# Residue replacements in a minibinder against a DUF1579 domain-containing protein

The target was a DUF1579 domain-containing protein from a Hyphomicrobiales bacterium.

Target sequence: MTIAGLALTLALWPSAYGGAHAQGSAPFQKLAGQWSGNGTIDLSNGAHEPIRCRAAYDVLEQQNSLQLNIRCAGASYNFDLRASAKHAAGAISGSWSESTRDVAGTISGKADGDRFAVLAKGPSFSANLTLTTRGDRQSVVIQSQEAQTAVKRASISLQRAN

Starting binder sequence: MIRKVLINLAFGVGASPDATAEDMARKVRKLYEELRRNSDELTDEQWEELEDLVRDMEREAAGADSEEEAKEIVIEYRDKLIQVLLDAMR

A model of the two together, with the target as the first chain:
Amino acid sequence: MTIAGLALTLALWPSAYGGAHAQGSAPFQKLAGQWSGNGTIDLSNGAHEPIRCRAAYDVLEQQNSLQLNIRCAGASYNFDLRASAKHAAGAISGSWSESTRDVAGTISGKADGDRFAVLAKGPSFSANLTLTTRGDRQSVVIQSQEAQTAVKRASISLQRAN
Amino acid sequence: MIRKVLINLAFGVGASPDATAEDMARKVRKLYEELRRNSDELTDEQWEELEDLVRDMEREAAGADSEEEAKEIVIEYRDKLIQVLLDAMR
């Protein structure tokens, strides 16, 4: 009996579990933490209204879920948005609420690499949201799907606070 | 004040799944009254136009044949109010 025979039996395949399942399917990880920055709201009359925003993302990696709070301030108005999202097989689902106006709705969409493309629906509107994260920078574009709307688009540039 | 009311009209009317057309119309009226109390940036003609729109909204929604039609009427007038406010932002 040779050492080569024992080495072959000890060279059993690694289990089917690599880290690939958990790590490859966790698109929320890079969002975690605090973010801040500026944006504009584009009105249908051509005006561009400046806003300042802060975002906090809590990532629950074991549950493939995200809790977020985004607060923005304009000249005479505020937004206080909260959302919960889950990820499964590239699909995003969840809910959102905005407390200053007591509005709520659903989100659905896809994660693809550094990018999320989701549809946000409320009782009387819908909007497409694109969120792209590259390192310590994040771009959020929210585009109304409504033909008649005062607010056509919001464009927000965020940077990681720490 | 005009920006605050404009944003609240755009995103705050018909906001909950449980809102009735009456709830939505009441919210439009409340936002108009808030603007009237807290802004002096509009002309007399613009104030008269806004008051007429709110009054017409309330009358037409009350006369609607269904809840769905009443809600559509409120949203249509909300959009007309928004347009007056957008025009006033100069």

All structures and outcomes described here were predicted by computation, and none was confirmed by experiment.

## Trial 1: F11H

F11H, in the binder's first helix, was computed to be unfavorable. Phe11 had rested against target Phe79 and Val151, whereas the histidine variant could not be placed reliably. A polar imidazole probably suited these hydrophobic neighbors less well than a phenyl ring. The starting sequence remained the working design.

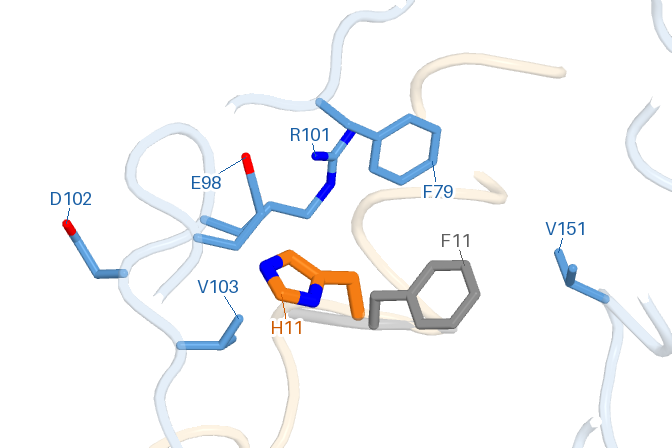
F11H laid onto the earlier pose, with the old side chain gray, the new one orange and target residues, including Phe79, Arg101 and Val151, blue. Dashes in these pictures mark polar contacts in a single prediction; the text goes by what most predictions agree on, which may be fewer bonds.

## Trial 2: R3F

With R3F, also in helix 1, the modelled interface improved, and the replacement was carried forward. Arg3 had touched target Tyr77 and formed a salt bridge with Glu49. Phe3 gave up the charge pairing, kept both neighbors and reached target Ile41 and Leu43. Elsewhere, binder Phe11 gained target Phe125, while binder Ile7 lost Tyr77. Covering the aliphatic side chains was apparently worth more than the salt bridge.

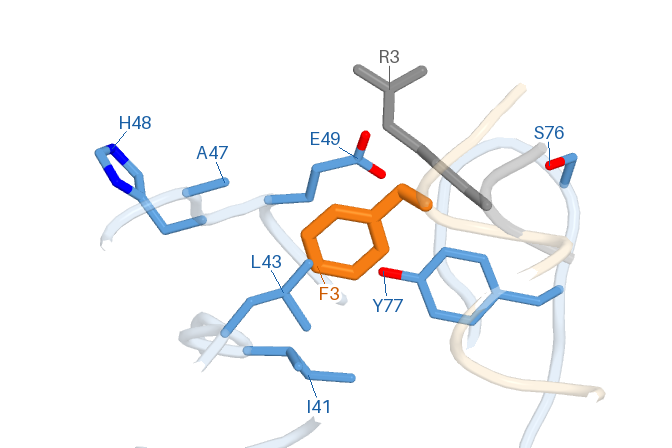
R3F beside target Ile41, Leu43, Glu49 and Tyr77.

## Trial 3: L86N

The helix 4 replacement L86N was strongly disfavored by the calculation. Leu86 had lain against target Leu43 and Asn45, with a hydrogen bond from its backbone to the latter. The variant had no dependable pose. Since asparagine offers the same backbone groups, the loss of nonpolar side-chain surface was the likelier cause.

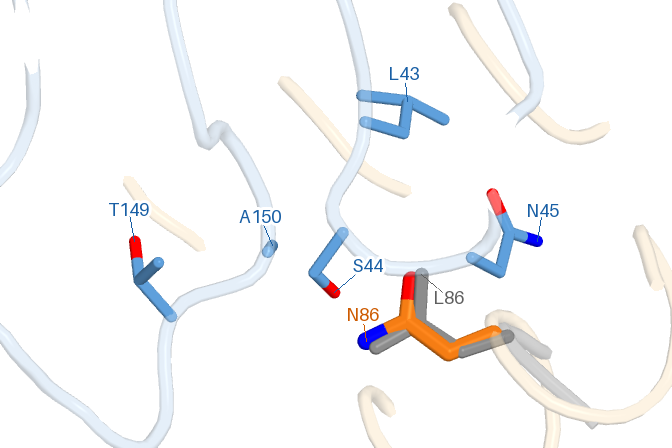
L86N laid onto the earlier pose, near target Leu43, Asn45 and Ala150.

## Trial 4: F3N and A15V

The combination of F3N and A15V underperformed in silico. Binder Phe3 had covered target Ile41, Leu43, Glu49 and Tyr77, and Ala15, in the loop after helix 1, had met target Val103. No trustworthy arrangement emerged for the variant. Either removing the ring or crowding the loop could have been responsible.

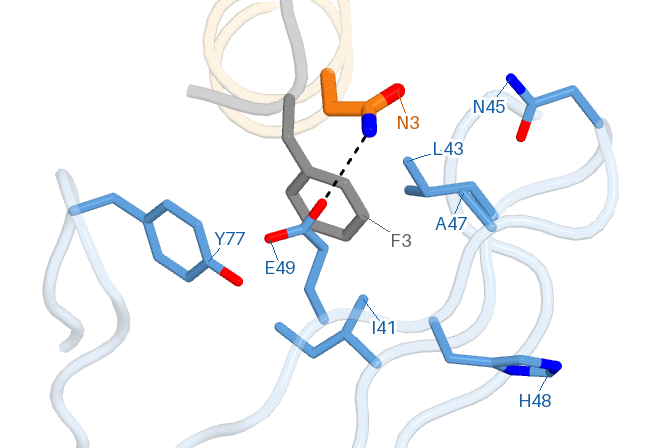
F3N with target Ile41, Leu43, Glu49 and Tyr77.

## Trial 5: M89E

M89E, near the end of helix 4, left the modelled interface essentially unchanged and was not retained. Met89 had contacted target Leu43, while Glu89 sat near the like charge of target Glu49. Such an exchange would ordinarily carry a cost, so the result suggested that this position contributed little.

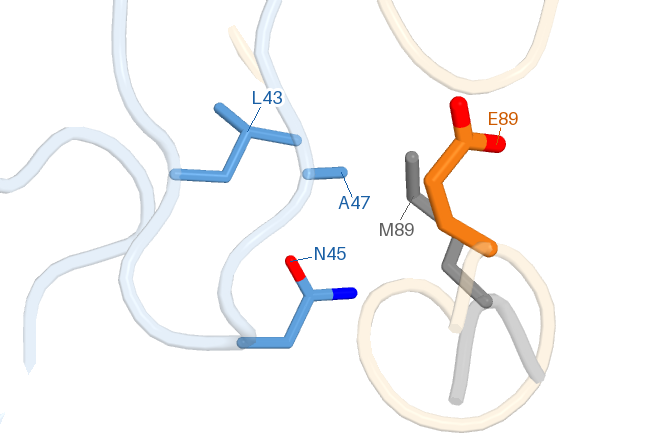
M89E near target Leu43, Asn45 and Ala47.

## Trial 6: L6S

L6S, in helix 1, was predicted to destabilize the complex severely. Leu6 had only grazed target Leu43 in the working design, yet the serine variant could not be positioned with confidence. That light contact did not explain so large an effect. Serine, being small, polar and a poorer helix former, may have weakened the binder's own structure.

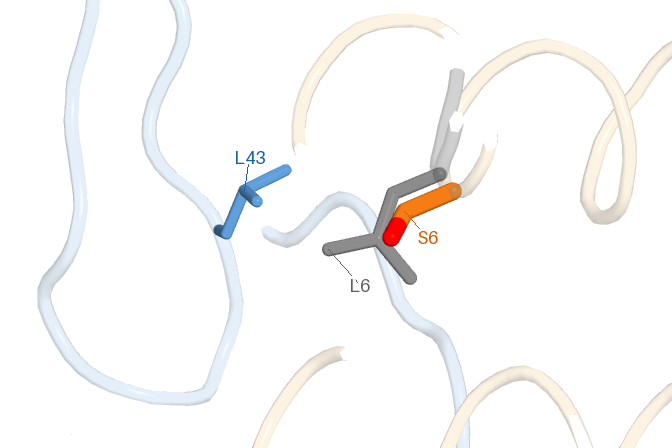
L6S next to target Leu43.

## Trial 7: A15G

The modelled interface improved greatly with the loop replacement A15G, which entered the working design. Ala15 had leaned on target Val103, whereas Gly15 lightly brushed Asp102, Val103, Ala104 and Pro123. Contacts also appeared farther away: binder Ile7 met target Ile41, binder Ile75 met target Ser124, and binder Lys27 donated a hydrogen bond to the backbone of target Arg101. Glycine's small size and conformational freedom plausibly let the whole binder settle more closely.

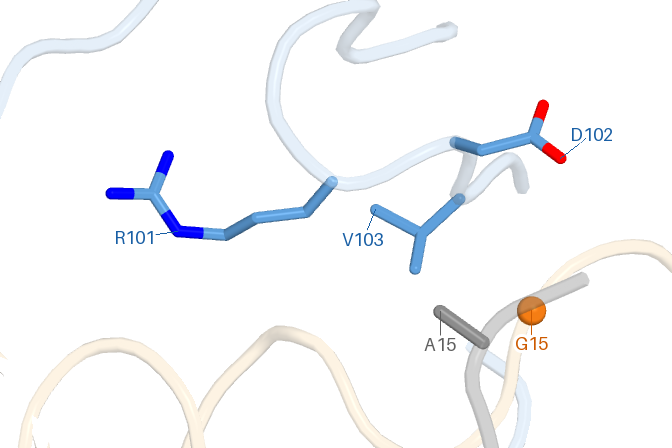
A15G alongside target Arg101, Asp102 and Val103.

## Trial 8: F11Y

F11Y was computed to be highly unfavorable. Phe11 had sat among target Phe79, Phe125 and Val151. Tyr11 kept the last two and hydrogen-bonded to the Val151 backbone, but lost Phe79, and binder Arg78 lost its bond to the backbone of target Ser124. Accommodating the hydroxyl seemingly shifted the ring at a cost the new bond did not repay.

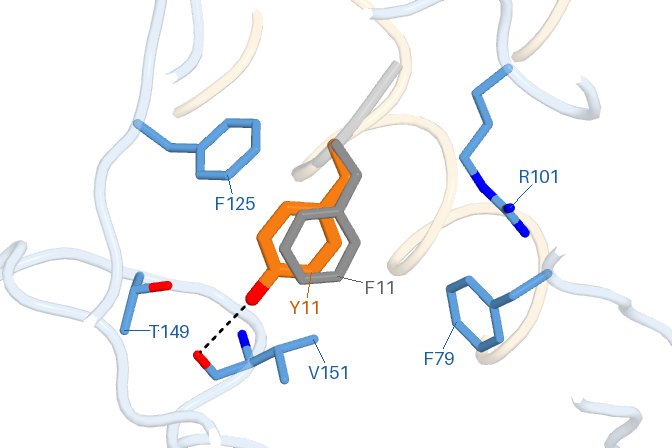
F11Y among target Phe79, Phe125 and Val151.

## Trial 9: K4P

With K4P in helix 1, the modelled interface deteriorated sharply. Lys4 had lain along target Ser76 and Tyr77, while Pro4 scarcely reached Ser76. Binder Phe3 also lost target Ile41 and His48, and binder Ile7 lost Ile41. Proline constrains the backbone and lacks an amide hydrogen, so it may have distorted the start of the helix as well as shortening the side chain.

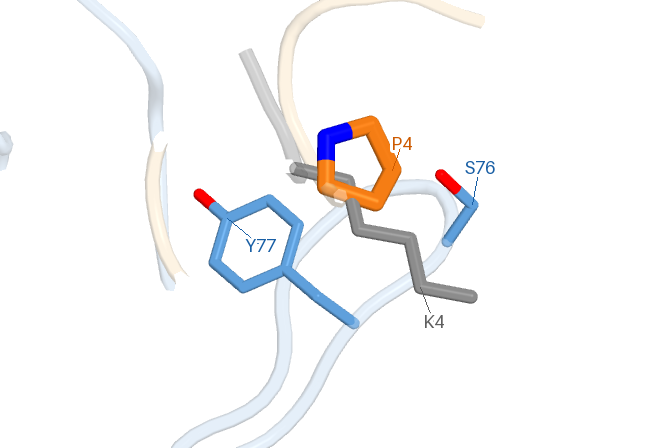
K4P beside target Ser76 and Tyr77.

## Trial 10: K4L and L86M

Together, K4L and L86M underperformed by a wide margin in silico. Binder Leu4 kept target Tyr77 but not Ser76. Binder Met86 preserved the contact and backbone hydrogen bond with target Asn45, but traded Leu43 for Ala150. Binder Phe3, Ile7 and Lys27 also lost their respective links to target His48, Ile41 and Arg101. The penalty could not be assigned to either replacement alone.

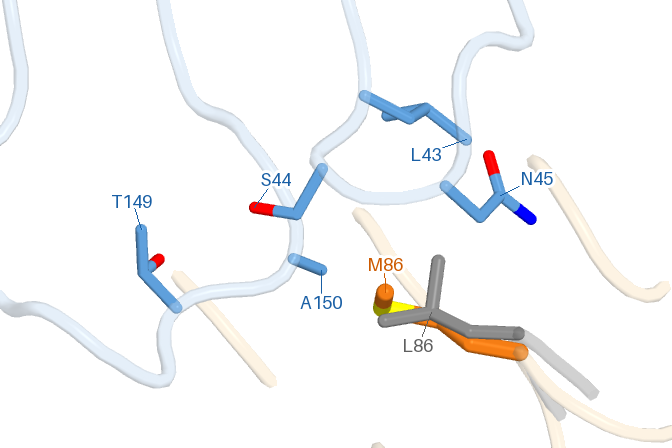
L86M with target Leu43, Asn45 and Ala150.

## Trial 11: G15F

The calculation strongly disfavored G15F. Where glycine had made only glancing contacts, Phe15 pressed against target Val103, Pro123, Ser124 and Phe125. Binder Asn8 also gained contact with target Arg101, although binder Arg78 lost its hydrogen bond to the Ser124 backbone. Despite the added contacts, bulk in this loop probably prevented the close approach that glycine allowed.

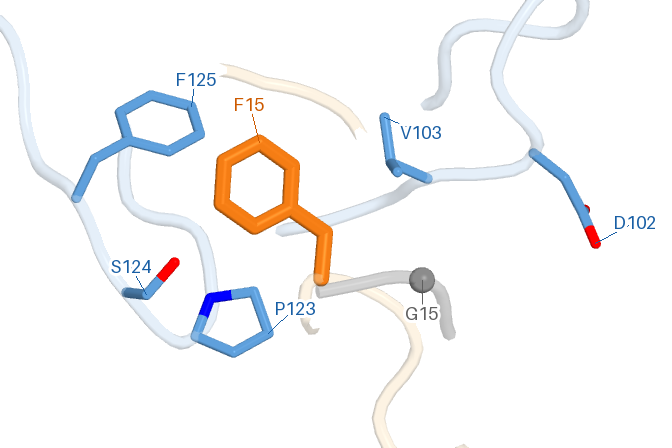
G15F against target Val103, Pro123, Ser124 and Phe125.

## Trial 12: K4F

K4F was predicted to destabilize the complex markedly. Phe4 retained target Tyr77 but lost Ser76. Binder Phe3 parted from target His48, while the backbone of binder Val13 gained a hydrogen bond to target Ser124. Proline, leucine and phenylalanine had each weakened or removed the Ser76 contact, suggesting that flexible, charged lysine better suited this polar target loop.

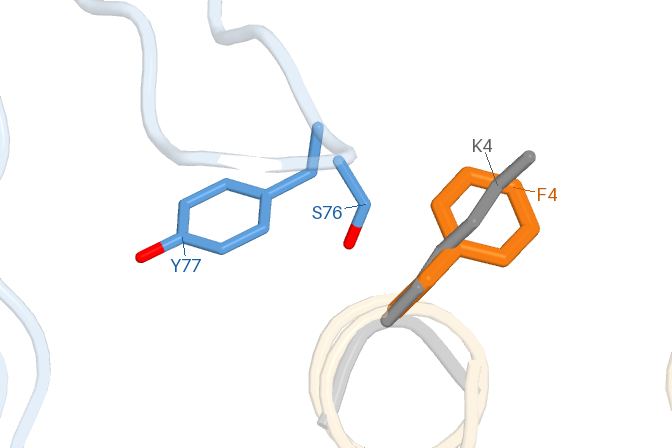
K4F next to target Ser76 and Tyr77.

## Trial 13: F3I and N8D

The helix 1 pair F3I and N8D was computed to be unfavorable. Ile3 held target Glu49 and Tyr77 but no longer reached Ile41, Leu43 or His48. At binder position 8, a hydrogen bond to target Arg101 became a salt bridge. Among other shifts, binder Lys27 and Arg78 lost their bonds to the target backbone. The reduced coverage at position 3 was a plausible cause, though it was not isolated.

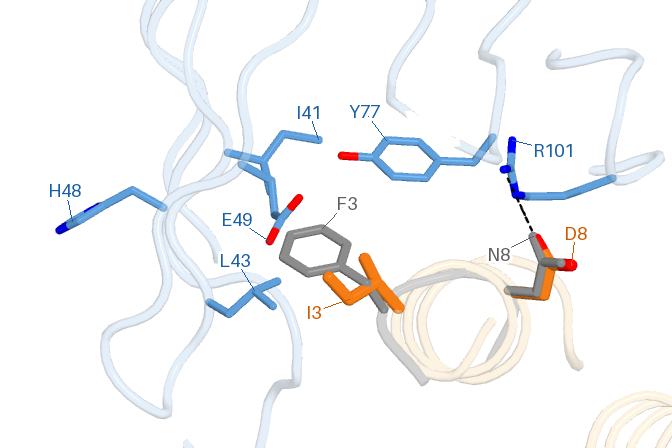
F3I and N8D with target Ile41, Leu43, Glu49, Tyr77 and Arg101.

## Trial 14: F11I and G15A

When F11I was combined with G15A, the modelled interface deteriorated greatly. Ile11 touched target Arg101 in place of Phe79, Phe125 and Val151, and Ala15 returned to target Val103. Binder Ile7 moved from target Ile41 to Tyr77, and target Ser124 bonded to binder Val13 instead of Arg78. Reversing the favorable glycine replacement probably contributed, but the share due to Ile11 was unknown.

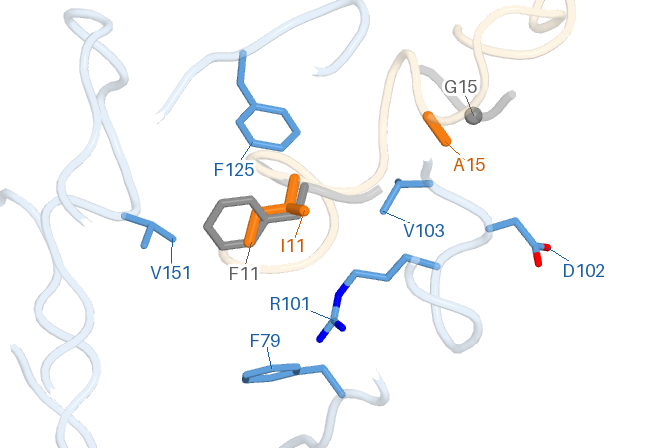
F11I and G15A near target Phe79, Arg101, Val103, Phe125 and Val151.

## Trial 15: L6I and F11I

The variant carrying L6I and F11I outperformed the working design in silico, and both replacements were kept. Binder Leu6, by then resting on target Ala150, gave way to Ile6 on target Leu43. Ile11 again left the hydrophobic cluster for target Arg101. Binder Ile7 gained target Tyr77, and binder Gly15 formed a main-chain hydrogen bond with target Ala104, while binder Ile75 and Arg78 lost target Ser124.

Neither replacement was tested alone. The contrast with trial 14 suggested that Ile11 was acceptable in the company of Ile6 and Gly15, without showing that it helped by itself.

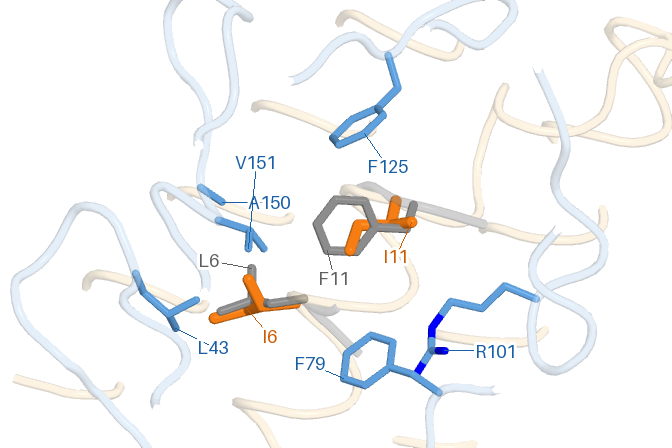
L6I and F11I with target Leu43, Phe79, Arg101 and Ala150.

## Trial 16: L86V

L86V was heavily disfavored by the calculation. Val86 maintained the contact and backbone hydrogen bond with target Asn45 but fell short of Leu43. Binder Ile11 gained target Phe125, and binder Gly14 lost its backbone bond to target Ser124. Taken with the asparagine and methionine variants, this pointed to leucine's fit against Leu43 as the valuable feature.

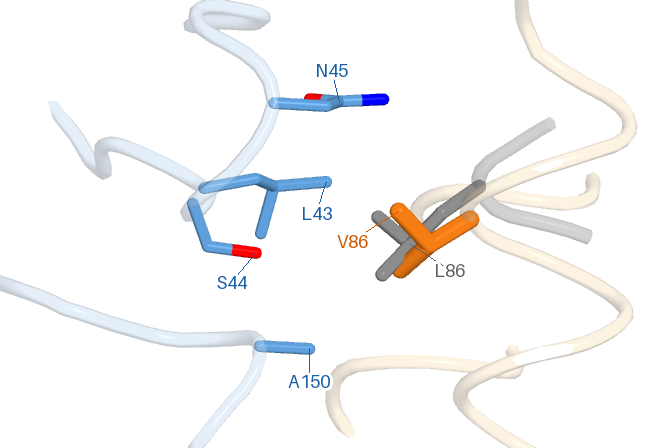
L86V beside target Leu43, Ser44, Asn45 and Ala150.

## Trial 17: N8D and W47L

N8D with W47L was computed to be roughly neutral, and neither was adopted. Asp8 again turned the hydrogen bond with target Arg101 into a salt bridge. Binder position 47, in helix 3, had no persistent contact with the target as either residue. Unless the two effects cancelled, the charge pair offered little, perhaps because of the cost of desolvating it.

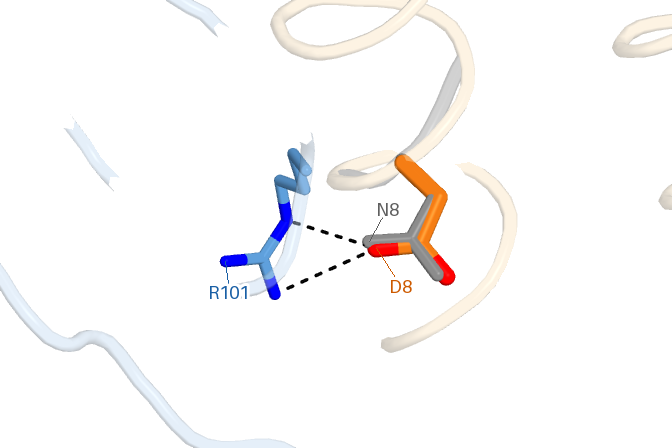
N8D facing target Arg101.

## Trial 18: I75Y

I75Y, in helix 4, made no appreciable difference in silico and was not kept. Tyr75 lay against target Ser124, which Ile75 had only skimmed, and binder Ile11 gained target Phe125. Binder Ser16 formed a main-chain hydrogen bond with target Asp102, but binder Gly14 and Gly15 lost their bonds to target Ser124 and Ala104. The gains and losses appeared to balance.

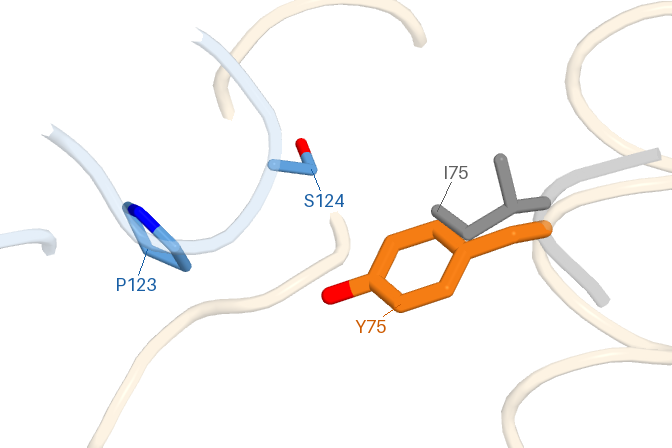
I75Y near target Pro123 and Ser124.

## The final design

The best design overall came from trial 15 and carried R3F, L6I, F11I and A15G. Its modelled interface was confidently placed and greatly improved over that of the starting binder.

Final binder sequence: MIFKVIINLAIGVGGSPDATAEDMARKVRKLYEELRRNSDELTDEQWEELEDLVRDMEREAAGADSEEEAKEIVIEYRDKLIQVLLDAMR

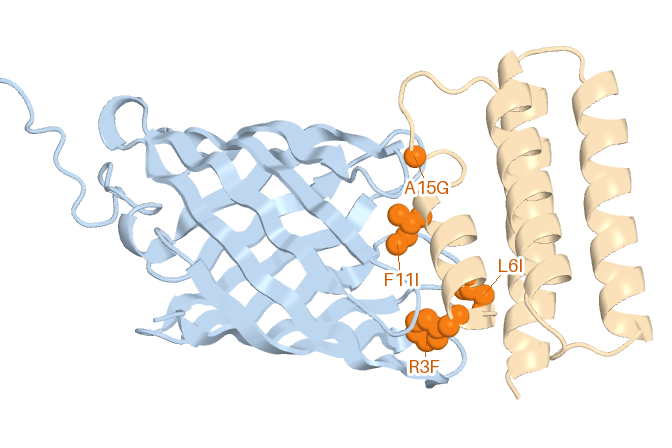
The whole final complex, with the target pale blue, the binder pale orange and the side chains that differ from the start as orange spheres.

## What the predictions favored

The predictions favored nonpolar coverage of the target strand bearing Ile41 and Leu43. On the binder, this meant an aromatic ring at position 3, an aliphatic residue at 6 and leucine at 86, with Ile7 covering nearby target Tyr77 and Phe79. Binder position 11 did best with a nonpolar side chain, either phenylalanine or, alongside Ile6 and Gly15, isoleucine.

Around these contacts, the calculation preferred binder Lys4 against target Ser76 and Tyr77, and glycine at binder position 15, where the loop backbone bonded to target Ala104. Binder Asn8 and Lys27 supplied hydrogen bonds to target Arg101, while binder positions 47, 75 and 89 appeared tolerant of the replacements tried.

The choices predicted to be worth avoiding in the binder were small polar residues at 6 or 86, valine at 86, histidine or tyrosine at 11, proline or bulky hydrophobic residues at 4, and added bulk at 15. An extra hydrogen bond, salt bridge or contact did not by itself ensure a better modelled interface.